Engineer: The target is a DUF2958 domain-containing protein from Coriobacteriia: MPSGPMDEGSEEMQKLVTKAIEGKAPALYETDIEGRDPFEAVAVAHYFSVFNGWDWYMTEYDPASRMAYGFVNGLEGEFGYFSIAEFEQANKAAGFELIERDAYWRPRRLSDIDRIG

The starting nanobody, numbered sequentially along its chain, is: QVQLQESGGGLVQAGGSLRLSCAASGNIDSIELMGWYRQAPGKERELVASIARNGYIVYADSVKGRFTISRDNAKNTVYLQMNSLKPEDTAVYYCAALLDFGEIFRTGRLADAFYWGQGTQVTVSS

This is the structural model for those sequences.
Amino acid sequence: MPSGPMDEGSEEMQKLVTKAIEGKAPALYETDIEGRDPFEAVAVAHYFSVFNGWDWYMTEYDPASRMAYGFVNGLEGEFGYFSIAEFEQANKAAGFELIERDAYWRPRRLSDIDRIG
Amino acid sequence: QVQLQESGGGLVQAGGSLRLSCAASGNIDSIELMGWYRQAPGKERELVASIARNGYIVYADSVKGRFTISRDNAKNTVYLQMNSLKPEDTAVYYCAALLDFGEIFRTGRLADAFYWGQGTQVTVSS
Repeated sequence: MPSGPMDEGSEEMQKLVTKAIEGKAPALYETDIEGRDPFEAVAVAHYFSVFNGWDWYMTEYDPASRMAYGFVNGLEGEFGYFSIAEFEQANKAAGFELIERDAYWRPRRLSDIDRIG
Repeated sequence: QVQLQESGGGLVQAGGSLRLSCAASGNIDSIELMGWYRQAPGKERELVASIARNGYIVYADSVKGRFTISRDNAKNTVYLQMNSLKPEDTAVYYCAALLDFGEIFRTGRLADAFYWGQGTQVTVSS
């Protein structure tokens, strides 16, 4: 999907959680439905680093703690928590977007993501 | 536990060139990213260039086309070739290494991932 103009040029760093993501993301534990395949959860955001090849797929988010939950495709693929605040801190320390938010991501189930399986 | 040793700084006239080296020792297998930062008096430290284990490179806009970062894996050394130097490039240049940063996000130990050299002075005279 083509998107409008890129970020408004916030100084140096893209927002990792937009208002749209906050509005779509279930709260922590909301996708933990008994009897449901966890890969049916919807990834509302995708984060990645070209520098190590890792992907983070957010299926839940808590704005208060800034903690996310989802599928992490790193050394091994596994479900886990990750902190948006720590992503931001790492980008600030690095001075560039070490972790990027996929600006072209369209929400979809984890099971529909290529290479997750 | 990584140690970084910079070398190659010095005084040079505008338009000149210098080559910085950063040798890494210790737990080098965990290094995923190495790079150069610089800090001029009264200014914040800023990125100059960074190179990942997988070969991805980032340059600050102010140095693109003039500086080249490279890596010699056999020597665990990263180089910064600085050409067409300007007085504005005067700063202390720091080597930095970032270790296992994907795993650090799982543990919440971001401070344990960044390592810095002691710095080398580069002075570019008019």

How does it sit?

Analyst: Every structure and binding outcome here comes from prediction, not measurement. The nanobody's CDR1, CDR2 and framework cover target loop residues Phe51 and Phe96. Its CDR3 reaches from target Phe51 across Trp54 and Trp56 to the helix bearing Glu86 and Ala90.

Engineer: What does L110I do? The binder's Leu110 rests on target Gln89 and Ala90.

Analyst: Predicted affinity is higher, and this becomes the template for further mutations. Ile110 keeps both contacts and adds a backbone hydrogen bond to target Glu86, perhaps because its branching steadies the loop.

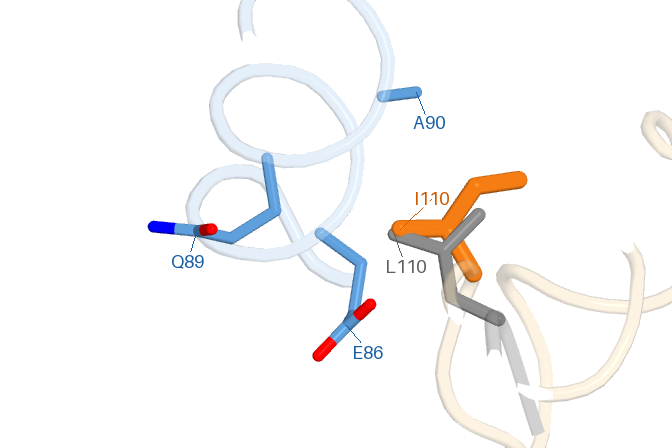
L110I beside Glu86, Gln89 and Ala90, with the old side chain gray, the new orange and target residues blue. Dashes in these pictures mark polar contacts in a single prediction; the description keeps to bonds found in a majority of the models.

Engineer: And S50Y+V58F+I110L? Besides reverting Ile110, it changes Ser50, on target Phe96, and Val58, on target Phe51 and Phe96.

Analyst: It is predicted to be very damaging. Tyr50 touches both rings, but Phe58 has no steady contact and the backbone bond to target Glu86 disappears. Crowding may contribute.

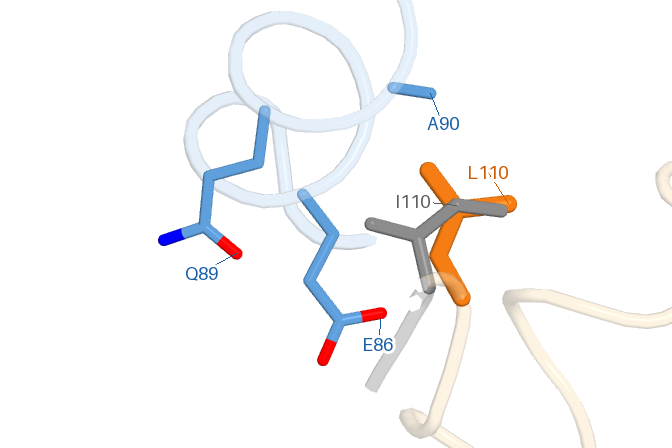
I110L beside target Glu86, Gln89 and Ala90.

Engineer: What about L33Y+N54W+Y56N? Leu33 touches target Phe51, Tyr56 covers target Val50 and Phe51, and Asn54 hydrogen-bonds to their backbone.

Analyst: Predicted affinity is much lower. Tyr33 adds target Phe96, but Asn56 retains only Val50, and the binder's Trp54 lies on target Asn52 and Gly53. Losing the backbone bonds is one plausible cost.

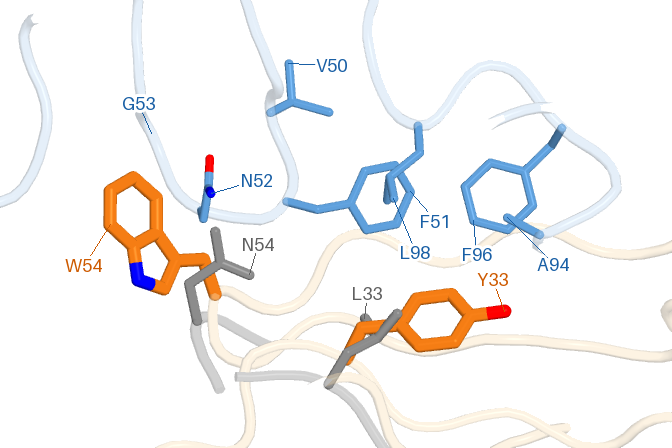
N54W and L33Y near target Val50, Phe51, Asn52 and Phe96.

Engineer: N54F+Y56Q+G102S revisits two of those positions, plus Gly102, which grazes target Asn52, Trp54 and Trp56. What happens?

Analyst: This mutant's predicted affinity is far lower. Gln56 bonds to target Val50's backbone and Ser102 meets target Trp54, but phenylalanine cannot supply Asn54's hydrogen bonds. The pose shifts and CDR3 loses some packing, which probably adds to the harm.

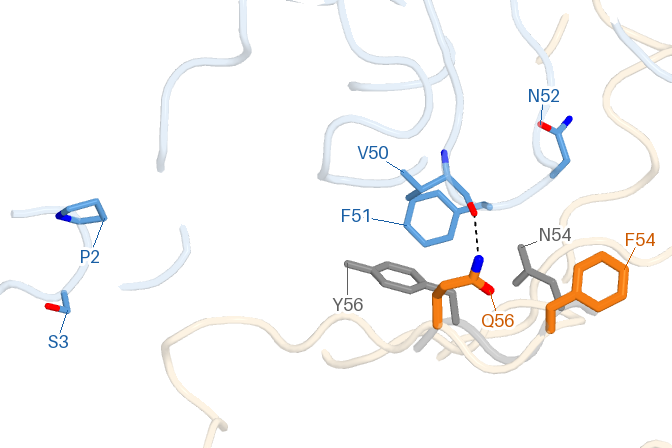
Y56Q and N54F near target Val50, Phe51 and Asn52.

Engineer: How does R53S+F105L+R109L+I110L fare? Arg53 has no steady partner, while Arg109 and Ile110 contact target Glu86. Phe105 nestles among target Trp56, Glu86, Phe87, Ala90 and Ile99.

Analyst: Predicted affinity is lower. Leu105 loses target Trp56 and Ala90, and positions 109 and 110 release Glu86. A looser hold on the helix may be responsible.

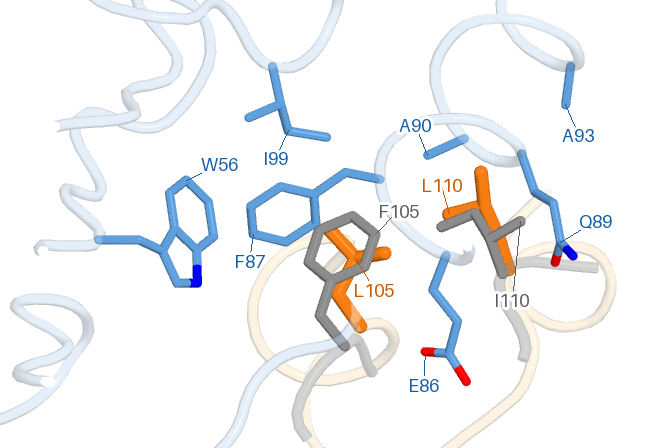
F105L and I110L near target Trp56, Glu86, Phe87 and Ala90.

Engineer: Consider A52V+F101W+G108P+R109K. Ala52 touches target Phe51, and Phe101 touches target Ser49, Phe51, Asn52, Leu98 and Ile99. Gly108 skims target Glu86 beside Arg109.

Analyst: The combination is predicted to be severely damaging. Val52 and Trp101 keep the same partners, yet binder Leu33, Ser50 and Asn54 lose contacts. Added bulk or proline's rigidity might disturb the fit.

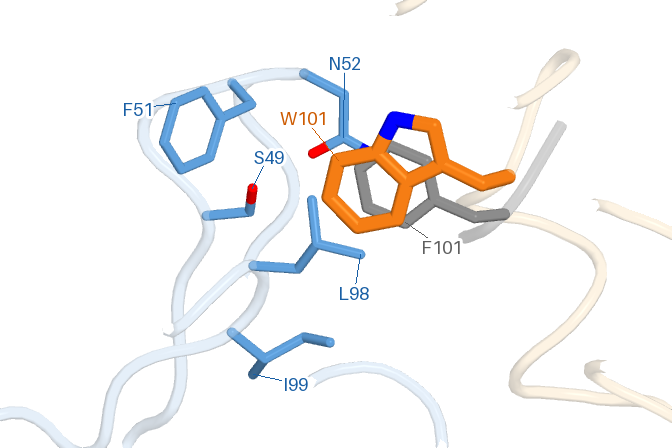
F101W among target Ser49, Phe51, Asn52, Leu98 and Ile99.

Engineer: And E103D+R109P+I110L? Glu103 lies on target Trp54, and the other two contact the helix.

Analyst: Predicted affinity is lower. The pose moves, Asp103 and Pro109 make only glancing contact, and Leu110 holds just target Ala90. Proline and the reversion may together reshape CDR3.

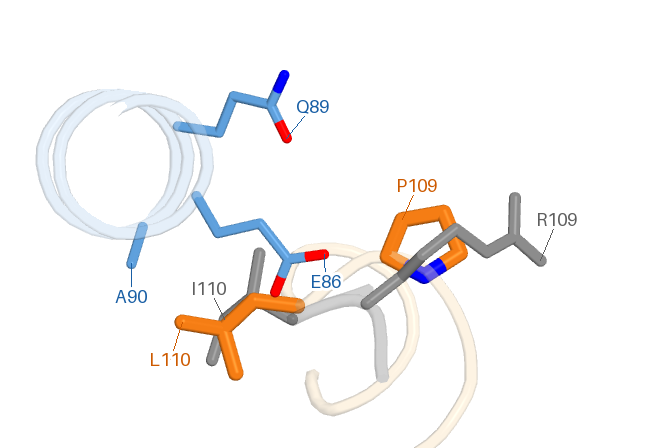
I110L and R109P beside target Glu86, Gln89 and Ala90.

Engineer: What of L33Q+F101W+E103D+R109L? Leu33 and Phe101 share target Phe51, Glu103 meets target Trp54, and Arg109 meets target Glu86.

Analyst: It is predicted to be advantageous and becomes the template. Trp101 trades target Phe51 for Trp56, while Gln33 stays on Phe51. Asp103 keeps its partner but nears the like-charged target Glu78, and Leu109 only brushes Glu86. The larger ring may fill its pocket better here, although it also appeared in a losing mutant and cannot take sole credit.

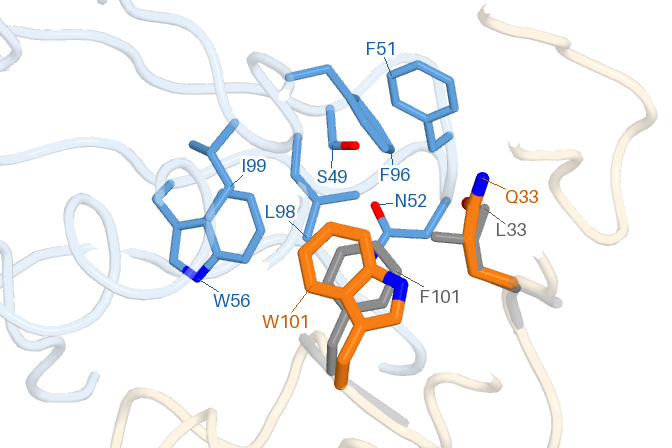
F101W and L33Q near target Phe51, Trp56 and Leu98.

Engineer: E32D+L99I+I104V changes residues with no steady target contact. Does it matter?

Analyst: The set is predicted to be tolerated, without gain, so the template stays. The replacements are conservative and likewise make no lasting contact.

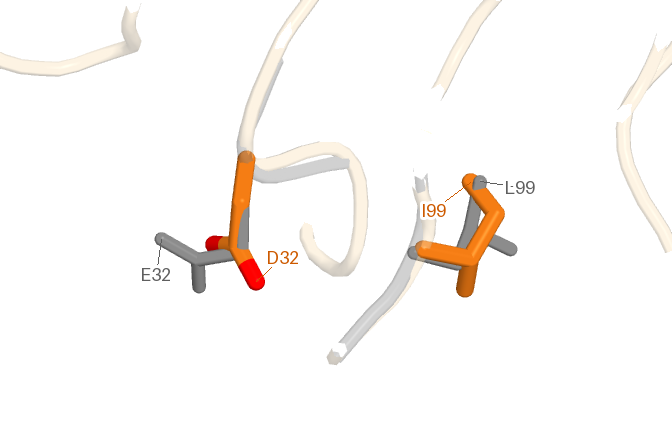
E32D and L99I, with no target residue close enough to draw.

Engineer: How about N54R+W101F+D103E+L109A? That alters the backbone-bonding Asn54 and the residues reaching target Trp56, Trp54 and Glu86.

Analyst: Predicted affinity is much lower. Arg54 bonds to target Val50 but not Phe51, Phe101 no longer reaches target Trp56, and Glu103 merely grazes target Trp54. These losses may compound.

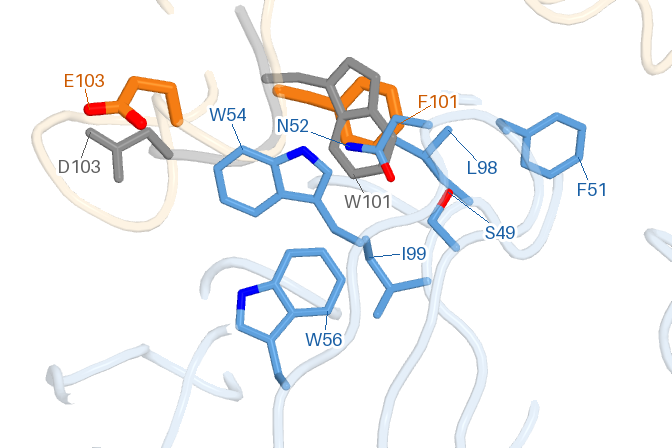
W101F and D103E near target Phe51, Trp54 and Trp56.

Engineer: What does F105L do alone? Phe105 still spans target Trp56, Ile99 and the helix, with a backbone bond to target Ser83.

Analyst: Predicted affinity is about the same, and the template is unchanged. Leu105 keeps only target Glu86 and Phe87. However, binder Arg106 settles on target Trp54 and binder Leu109 on Glu86, possibly compensating.

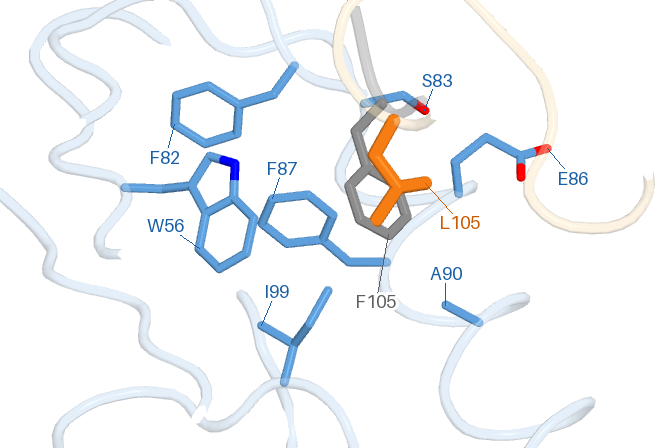
F105L near target Trp56, Ser83, Glu86 and Phe87.

Engineer: And G108D? Gly108 only skims target Glu86.

Analyst: That single mutation is predicted to be highly damaging. Asp108 just brushes target Gln89, so contacts explain little. The loop may need glycine's flexibility, or the acidic helix may repel aspartate.

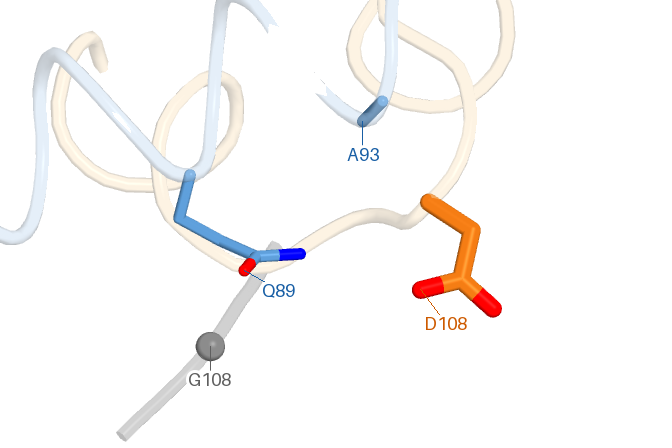
G108D near target Gln89 and Ala93, with the old binder laid onto the new pose.

Engineer: What happens with G102R+D103W+F105R+I110V? Gly102 and Asp103 sit by target Trp54, while Phe105 and Ile110 hold the helix.

Analyst: Predicted affinity is far lower. Arg102 reaches target Trp54 and Leu75, but Trp103 and Arg105 hardly engage. Val110 lacks the backbone bond, and binder Arg106 loses its salt bridge to target Glu78. A charge probably suits Phe105's largely hydrophobic site poorly.

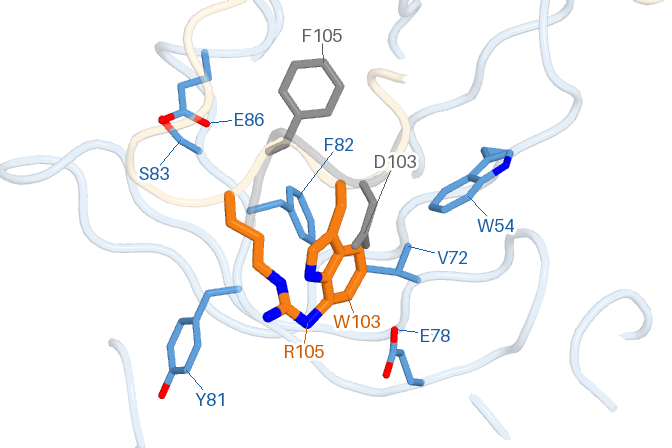
F105R and D103W near target Trp54, Glu78, Tyr81 and Glu86.

Engineer: And E32D+I104V+F105L? Of those, only Phe105 steadily touches the target, around the helix and Trp56.

Analyst: Predicted affinity is higher, making this the template. Leu105 and its neighbours rearrange as with F105L alone, while Asp32 and Val104 have no steady partners. Each mutation previously appeared in a neutral mutant, and the contacts do not explain their joint benefit.

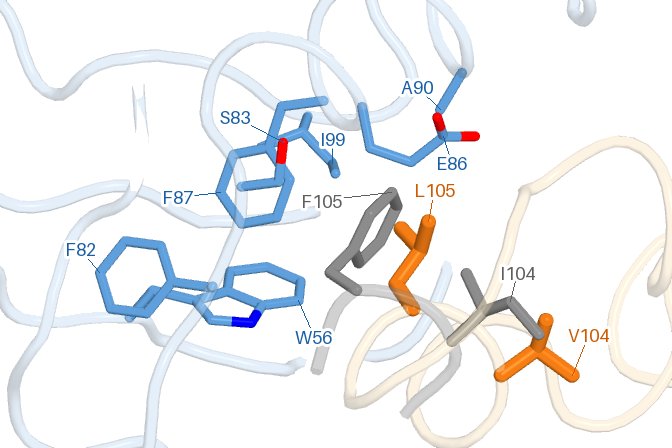
F105L and I104V near target Trp56, Glu86 and Phe87.

Engineer: What about L109F? Leu109 now rests on target Glu86.

Analyst: It is predicted to be tolerated, with no advantage, and is not kept. Phe109 touches the same residue, suggesting that a ring adds little, although binder Asn54 regains a bond to target Phe51 that the template had lost.

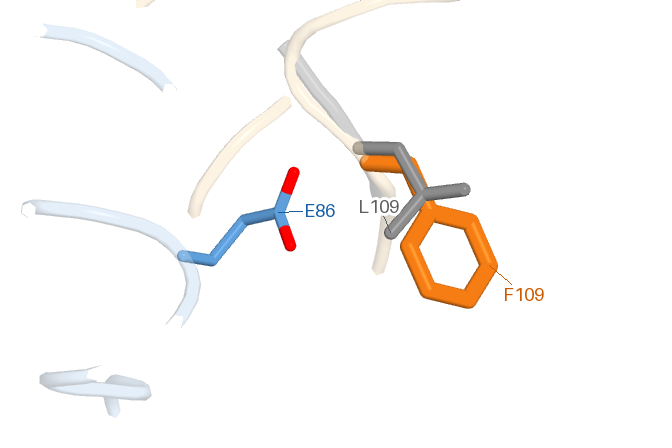
L109F beside target Glu86.

Engineer: Which design is best overall?

Analyst: The one carrying E32D+L33Q+F101W+E103D+I104V+F105L+R109L+L110I, whose predicted affinity is far higher than the start's, with a confidently modelled interface: QVQLQESGGGLVQAGGSLRLSCAASGNIDSIDQMGWYRQAPGKERELVASIARNGYIVYADSVKGRFTISRDNAKNTVYLQMNSLKPEDTAVYYCAALLDWGDVLRTGLIADAFYWGQGTQVTVSS

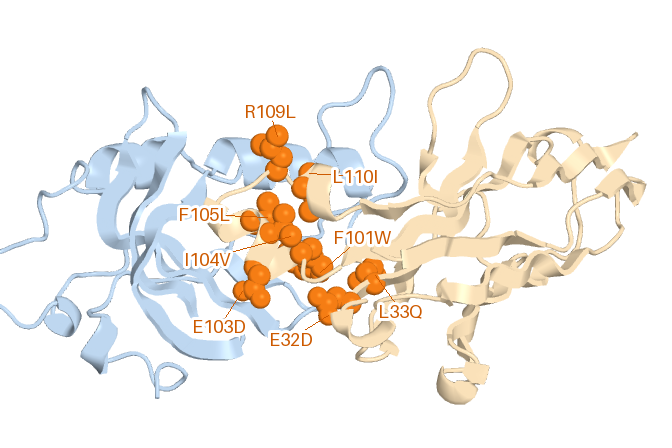
The final complex, with the target pale blue, the binder pale orange and side chains that differ from the start as orange spheres.

Engineer: So what does this target want from a binder?

Analyst: The predictions favor compact binder residues at 50, 52 and 58 around target Phe51 and Phe96, with Asn54 bonding to the target backbone and Tyr56 packing alongside. In CDR3 they favor an aromatic at 101, tryptophan in the best design, and leucine or phenylalanine at 105. They also favor Arg106 paired with target Glu78, and Ile110 against the helix.

They argue against aspartate in place of Gly108. Bulkier CDR2 residues, prolines at 108 or 109 and arginine at 105 also look unfavorable, though that evidence comes only from combined mutations.